# Substitutions in a nanobody modelled against a Leminorella N-acetyltransferase domain-containing protein

Target, the N-acetyltransferase domain-containing protein from Leminorella: MNVILVKTEPDDVWLAESLSQYNTADYYAKYGISWKTHLFTTNWEMRENYRVVYDDTHVGFLMLEAEPESGELYIHDLQLDKAYQRRGIGSQVLTLIERLARQREIQHLRLSVFIDSPAQALYGSRGFVVVNQNESRVSLYKRL

Starting nanobody, numbered sequentially along the chain: EVQLVESGGGLVQAGGSLRLSCVASGITIEGFLMAWYRQPPGNERDWVATILDDEANYADSVKGRFTVSRDNAKNTLYLQMNSLEPEDTATYYCWDATRRIWGQGTLVTVSS

This is the structural model for those sequences.
């Protein structure tokens, strides 16, 4: 398997929005959250974004934010096309993120996921622990 | 040549209905994440609906009024728009999210 993170192109925001909306639609409905394009595109413009490429196929995206002062890297969104889920690609992306963080001398990884998301199992298997929770989401943390 | 070509736009009075079509050529849309977007005059592009297989999702502003569907035999994506409001005035775009292909758009104008 060969997973790489690649610089985004202008239309990648629309792939990212469509994929994130599709993958999270049931959670948005369950928790009464409205999807708004402007919020997604504004966040996209403020973040460090990558294509997730598997065997030359653009299979997803990654949205990061580094805070060097606190030594933290936030994983704001990581989404894979449904056809490419559950193939170890998410775990390989996390390996690349950890490498990137170490290269930048970042020690703390953070993210949140919906409480009932199966993605918790992936993050748990990679050493993330729950550090906070509200009605809909858990906050996860890993020290490198 | 790979193309998505929208049609069915036009002028309609408030409360009316329109059905938009997006015909794909050079690719097959079955099994791929497809979407409708719209761009109101002078505004940014907004997500309208997404469909993959039999699962469709809608923006809150169109839920209950719009229906996205697909005819795989005709390689065509549809958007049925009912109870149209002046705020629905926009250019509507078909989007293949997986292959990052836009159609050229079809203009819908809803008059009060």
């Amino acid at each position: 398997m060969n997973v790489i993170l690649v610089k985004t192109e202008p239309d990648d925001v629309w792939l990212a929005e469509s994929l994130s909306q599709y993958n999270t639609a049931d959670y948005y409905a369950k928790y009464g959250i409205s999807w708004k394009t402007h919020l997604f595109t504004t966040n996209w413009e403020m973040r460090e974004n990558y294509r997730v490429v598997y065997d030359d196929t653009h299979v997803g995206f990654l949205m990061l934010e580094a805070e060097p002062e606190s030594g933290e890297l936030y994983i704001h969104d990581l989404q894979l096309d449904k056809a490419y889920q559950r193939r170890g690609i998410g775990s390989q992306v996390l390996t690349l993120i950890e490498r990137l963080a170490r290269q930048r001398e970042i020690q703390h990884l953070r993210l949140s996921v919906f409480i009932d998301s199966p993605a918790q199992a992936l993050y748990g298997s990679r050493g993330f622990v729950v550090v906070n929770q509200n009605e809909s989401r858990v906050s996860l943390y890993k020290r490198l | 040549e790979v193309q998505l070509v929208e049609s069915g736009g036009g002028l309609v009075q408030a409360g009316g209905s329109l059905r938009l079509s997006c015909v794909a050529s050079g690719i097959t849309i079955e099994g791929f994440l497809m979407a409708w977007y719209r761009q109101p005059p002078g505004n940014e592009r907004d997500w309208v609906a997404t469909i993959l297989d039999d699962e469709a999702n809608y923006a809150d502003s169109v839920k209950g009024r719009f229906t996205v569907s697909r005819d795989n035999a005709k390689n065509t994506l549809y958007l049925q728009m009912n109870s149209l409001e002046p705020e629905d005035t926009a250019t509507y775009y078909c989007w293949d999210a997986t292959r990052r292909i836009w159609g050229q758009g079809t203009l819908v104008t809803v008059s009060s």

All structures and binding outcomes described here are computed, and none is measured.

## Trial 1. T28S

T28S is predicted to be neutral, and the starting design remains the parent. Neither threonine nor serine at this CDR1 position holds a steady contact with the target, so the missing methyl group probably matters little. Elsewhere, binder Arg100 stops resting against target His58.

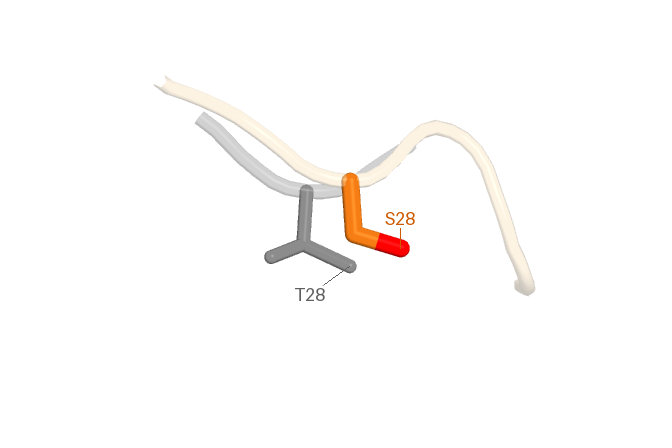
T28S, with no target residue near enough to draw; close-ups show old side chains in gray, new ones in orange and target residues in blue. In every panel, a dashed line is a polar contact in that particular model; the description keeps to bonds found in a majority of the models.

## Trial 2. R100A

R100A comes out far behind in the prediction. In the parent, this CDR3 arginine forms a salt bridge with target Asp12, lies against Leu15 and His58, and hydrogen-bonds to His58, despite the like charge of target Arg51 nearby. Alanine lacks both the reach and the charge, which may explain why the variant cannot be placed reliably.

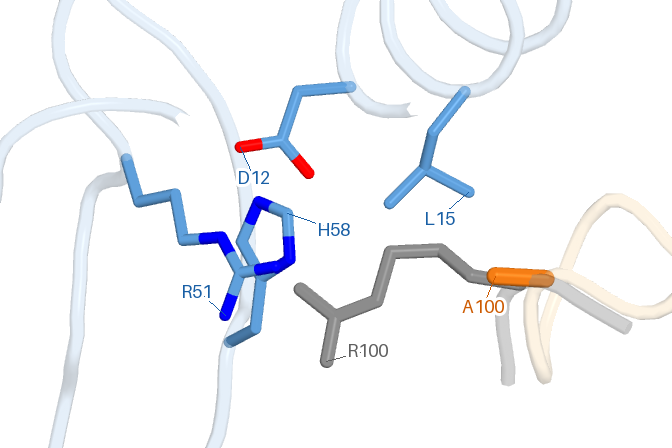
R100A with target Asp12, Leu15, Arg51 and His58.

## Trial 3. L52E

L52E is predicted to be strongly deleterious. Leu52, in CDR2, rests against target Tyr22, whereas the variant has no dependable binding mode. Glutamate replaces a hydrophobic contact with a negative charge near target Asp81, so repulsion is a plausible cause.

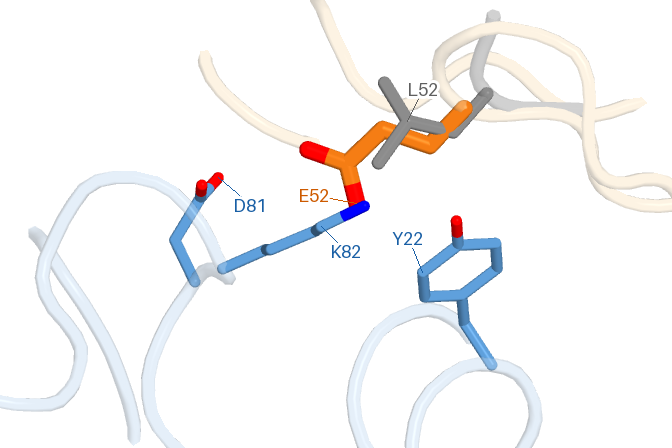
L52E with target Tyr22, Asp81 and Lys82.

## Trial 4. L33P, L52V, A97D

L33P, L52V and A97D together give a much poorer predicted binder, with an uncertain pose. In the parent, CDR1 Leu33 covers target Ser18, Leu19 and Tyr22, Leu52 meets Tyr22, and CDR3 Ala97 grazes Leu15 and Ser18. Proline may distort the backbone, valine shortens the reach, and aspartate brings charge toward a leucine, but their effects cannot be separated.

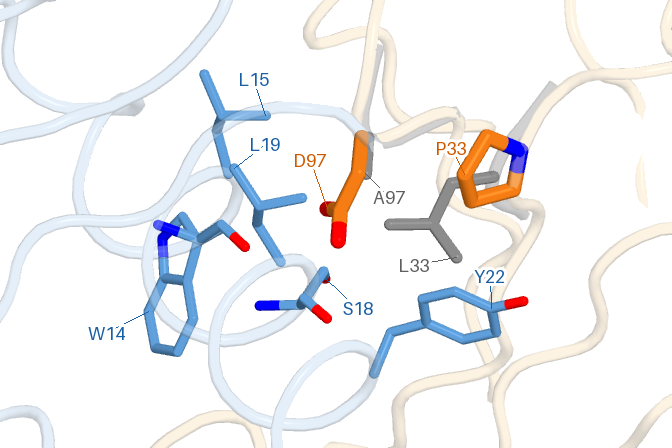
L33P and A97D, overlaid on the parent's pose, with target Trp14, Leu15, Ser18, Leu19 and Tyr22.

## Trial 5. L33Y, N57M

With L33Y and N57M, the design falls far behind in the prediction and has no reliable placement. Tyrosine may be too bulky where Leu33 fits against target Ser18, Leu19 and Tyr22. Methionine also replaces the polar CDR2 side chain touching target Ala25, so either substitution could be responsible.

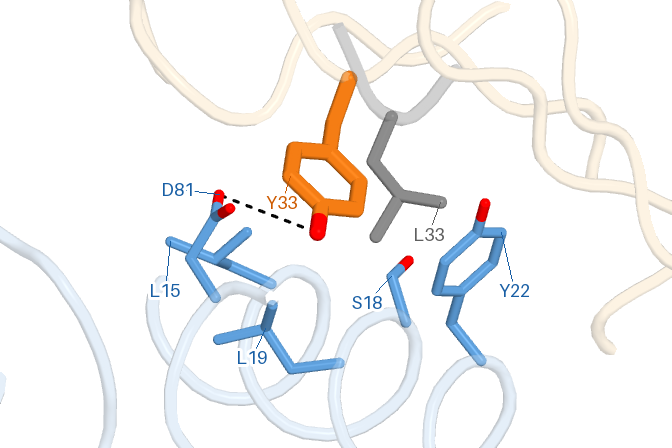
L33Y with target Leu15, Ser18, Leu19, Tyr22 and Asp81.

## Trial 6. T50N, L52R

T50N with L52R is predicted to be beneficial, and the variant becomes the parent. In CDR2, Asn50 keeps threonine's hydrogen bond to target Gln21 but gives up its contact with Tyr22. Arg52 still lies against Tyr22 and adds a salt bridge to target Asp81. That pairing may outweigh the losses, which include binder Tyr37's hydrogen bond to Ser18 and binder Asn57's contact with Ala25, although neither substitution is tested alone.

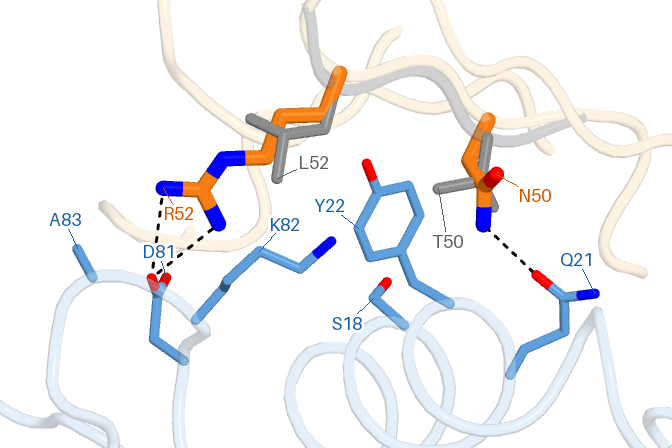
L52R and T50N with target Ser18, Gln21, Tyr22, Asp81 and Lys82.

## Trial 7. L33I, E55I, N57S

The combination of L33I, E55I and N57S is predicted to be strongly deleterious. In the parent, Leu33 contacts target Ser18 and Tyr22, while Asn57 only brushes Gln21, Tyr22 and Ala25. CDR2 Glu55 touches and hydrogen-bonds to Tyr22. Isoleucine at 55 removes a like charge near target Asp26 but cannot make that bond, and isoleucine at 33 branches closer to the backbone. Without a trustworthy pose, the cause stays open.

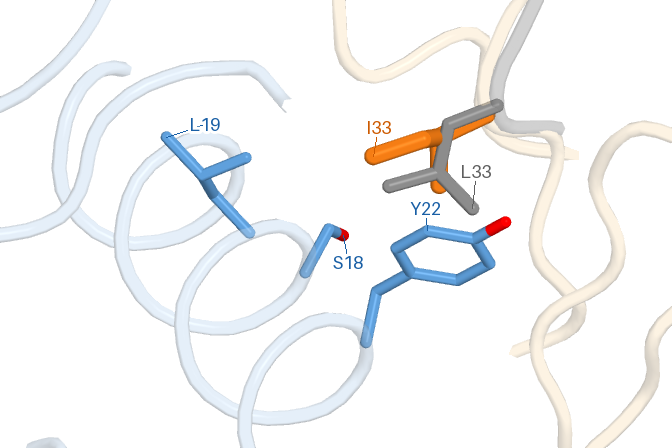
L33I with target Ser18, Leu19 and Tyr22.

## Trial 8. L33F, W95V

L33F and W95V yield a far poorer predicted binder. Phe33 keeps leucine's contacts and also reaches target Leu19. In CDR3, however, Trp95 lies against target Trp14 and hydrogen-bonds to Ser18, whereas Val95 merely skims Leu15. The binder gains some contacts elsewhere, but its framework loses hydrogen bonds from Trp47 to target Thr37 and from Asp60 to target Ser34. Losing the large indole ring is a plausible, unisolated cause.

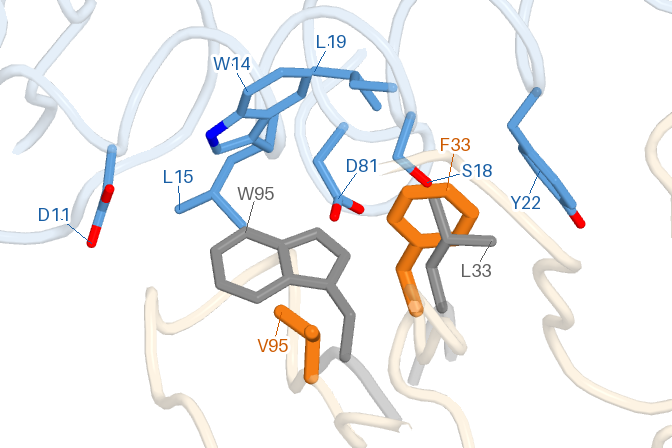
L33F and W95V with target Trp14, Leu15, Ser18, Leu19 and Tyr22.

## Trial 9. R99N

R99N comes out ahead in the prediction and is carried forward. This CDR3 position makes no steady target contact as either arginine or asparagine. Binder Asn57 regains its contact with target Ala25, but the contacts offer no clear explanation for the improvement.

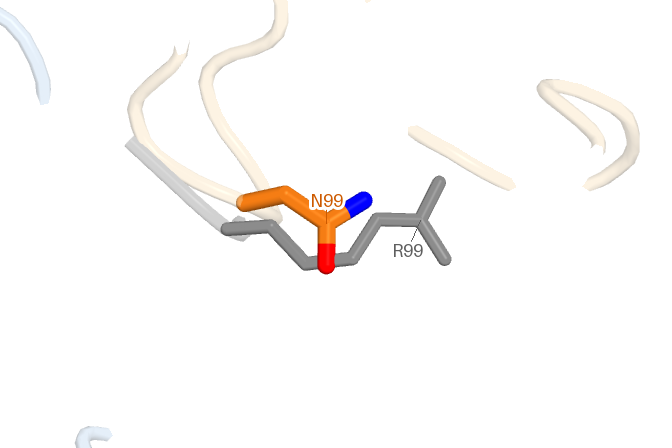
R99N, with no target residue near enough to draw.

## Trial 10. A97M, R100H

A97M paired with R100H lands far behind the parent in the prediction, without a reliable pose. Methionine adds bulk where Ala97 lightly touches target Leu15 and Ser18. Histidine, shorter and mostly uncharged, may fail to reproduce Arg100's contacts with Leu15 and His58, including the hydrogen bond to the latter.

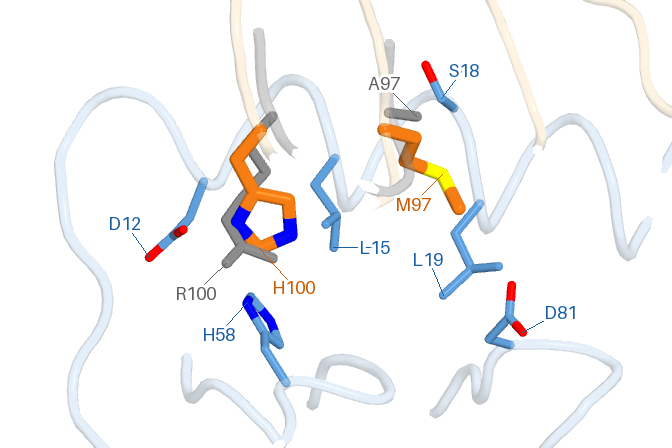
R100H and A97M with target Asp12, Leu15, Ser18 and His58.

## Trial 11. L33I, R52M, W95I

Together, L33I, R52M and W95I are predicted to be strongly deleterious, and the pose is unresolved. Methionine cannot form Arg52's salt bridge with target Asp81. Isoleucine at 95 offers neither a ring for target Trp14 nor a donor for Ser18, and at 33 it reshapes the side chain facing Ser18 and Tyr22. Any of these could contribute.

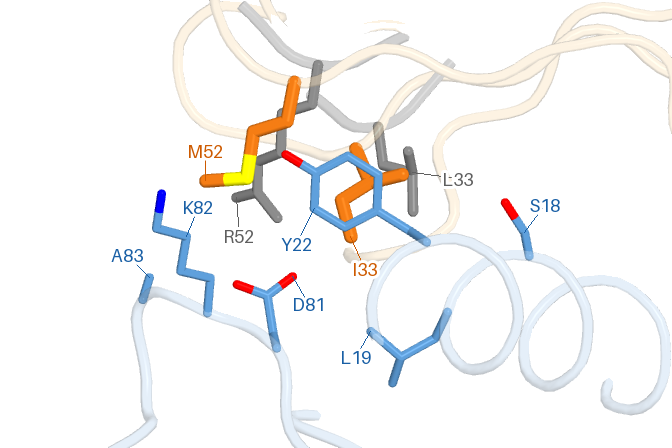
L33I and R52M with target Ser18, Leu19, Tyr22, Asp81 and Lys82.

## Trial 12. N50P, W95F, R100K

N50P, W95F and R100K make a much poorer predicted binder. Pro50 touches target Gln21 and Tyr22 but loses the hydrogen bond to Gln21. Phe95 contacts Trp14 and Leu15 but cannot bond to Ser18, which binder Tyr37 now does. Lys100 leaves Leu15 and His58 for salt bridges with target Glu9, Asp11 and Asp12. Binder Trp47 also loses its backbone bond to Thr37, and binder Glu55 its packing against Tyr22. The new charge pairs, probably exposed to solvent, apparently do not compensate.

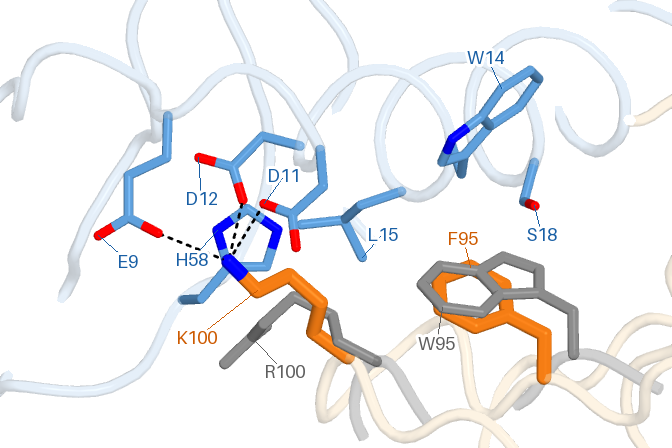
R100K and W95F with target Glu9, Asp11, Asp12, Trp14, Leu15, Ser18 and His58.

## Trial 13. R52F, N57M, R100H

The prediction puts the variant carrying R52F, N57M and R100H far behind, with no settled pose. Phenylalanine cannot pair with target Asp81 as Arg52 does, methionine alters the side chain touching Ala25, and histidine shortens the one reaching Leu15 and His58. N57M and R100H each appear in an earlier unfavorable combination, so Phe52 cannot be singled out.

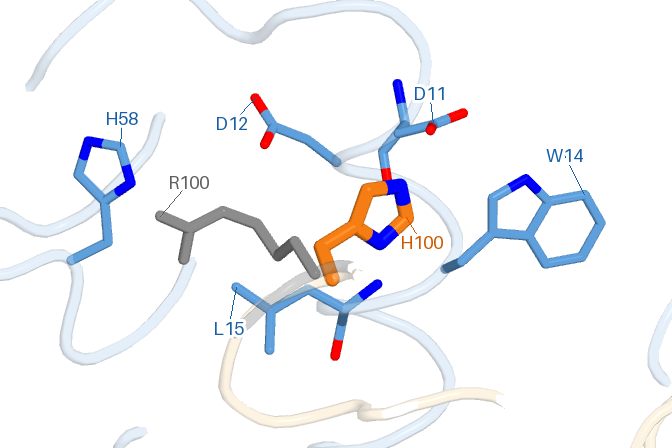
R100H, overlaid on the parent's pose, with target Asp12, Trp14, Leu15 and His58.

## Trial 14. N50F, R52F, N57T

N50F, R52F and N57T are jointly predicted to be strongly deleterious. Two nonpolar rings replace the side chains that bond to target Gln21 and Asp81, and a branched threonine replaces the asparagine beside Ala25. Crowding or lost polar contacts could be responsible, but the pose is too uncertain to tell.

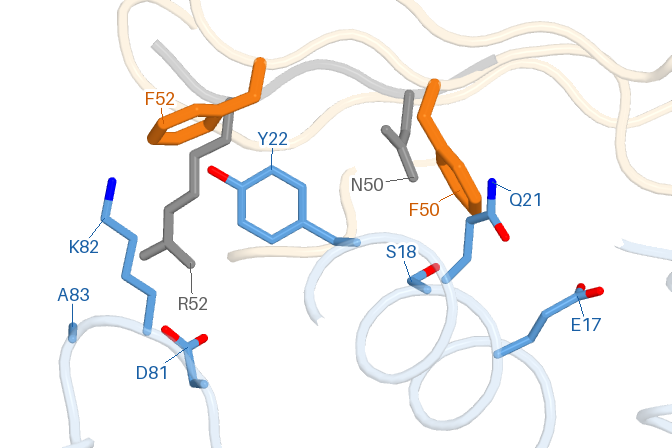
N50F and R52F with target Ser18, Gln21, Tyr22, Asp81 and Lys82.

## Trial 15. N50S, R52Y, E55D

N50S, R52Y and E55D give a better predicted binder, and all are retained. Ser50 only grazes target Gln21, losing the hydrogen bond. Tyr52 lies against target Tyr22, Asp81 and Lys82, and replaces the salt bridge to Asp81 with a hydrogen bond, which phenylalanine could not supply. The shorter Asp55 keeps glutamate's bond and contact with Tyr22 without the close like charge of target Asp26. Binder Asp53 gains a salt bridge to Lys82, and binder Trp95 reaches Leu15. The benefit belongs to the combination.

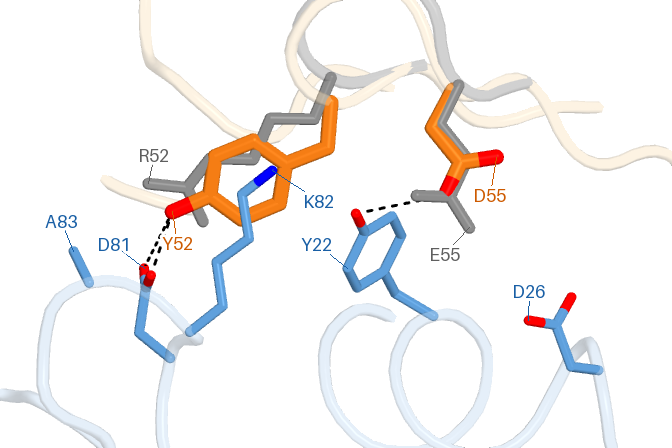
R52Y and E55D with target Tyr22, Asp26, Asp81 and Lys82.

## Final design and target preferences

The best design comes from trial 15 and carries T50S, L52Y, E55D and R99N. It is a far better predicted binder than the starting nanobody, with a confidently modelled interface.

Final sequence: EVQLVESGGGLVQAGGSLRLSCVASGITIEGFLMAWYRQPPGNERDWVASIYDDDANYADSVKGRFTVSRDNAKNTLYLQMNSLEPEDTATYYCWDATNRIWGQGTLVTVSS

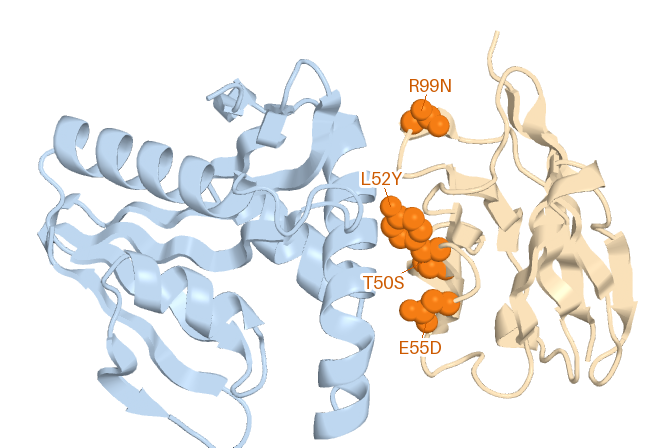
The final complex, with the target in pale blue, the binder in pale orange and side chains that differ from the start as orange spheres.

The predictions favor a binder that covers the target helix running through Trp14, Leu15, Ser18, Gln21 and Tyr22. Binder Tyr37, Arg45, Trp95 and Trp102 surround Trp14, and Leu33 fits against Ser18, Leu19 and Tyr22. Framework Trp47 and Asp60 hold the target's Ser34 to Thr37 segment, while Arg100 reaches Leu15 and His58.

In CDR2, the favored designs have a side chain at 52 that lies against target Tyr22 and donates a bond to Asp81, as tyrosine or arginine can. They keep a small polar residue at 50 and an acidic hydrogen-bond acceptor at 55, and the best pairs Asp53 with target Lys82. Away from direct contact, asparagine is preferred to arginine at 99.

The clearest substitutions to avoid are glutamate at 52 and alanine at 100. Replacing Leu33, Asn57, Trp95 or Ala97 also fares badly in every prediction, although these positions are tested only in combinations.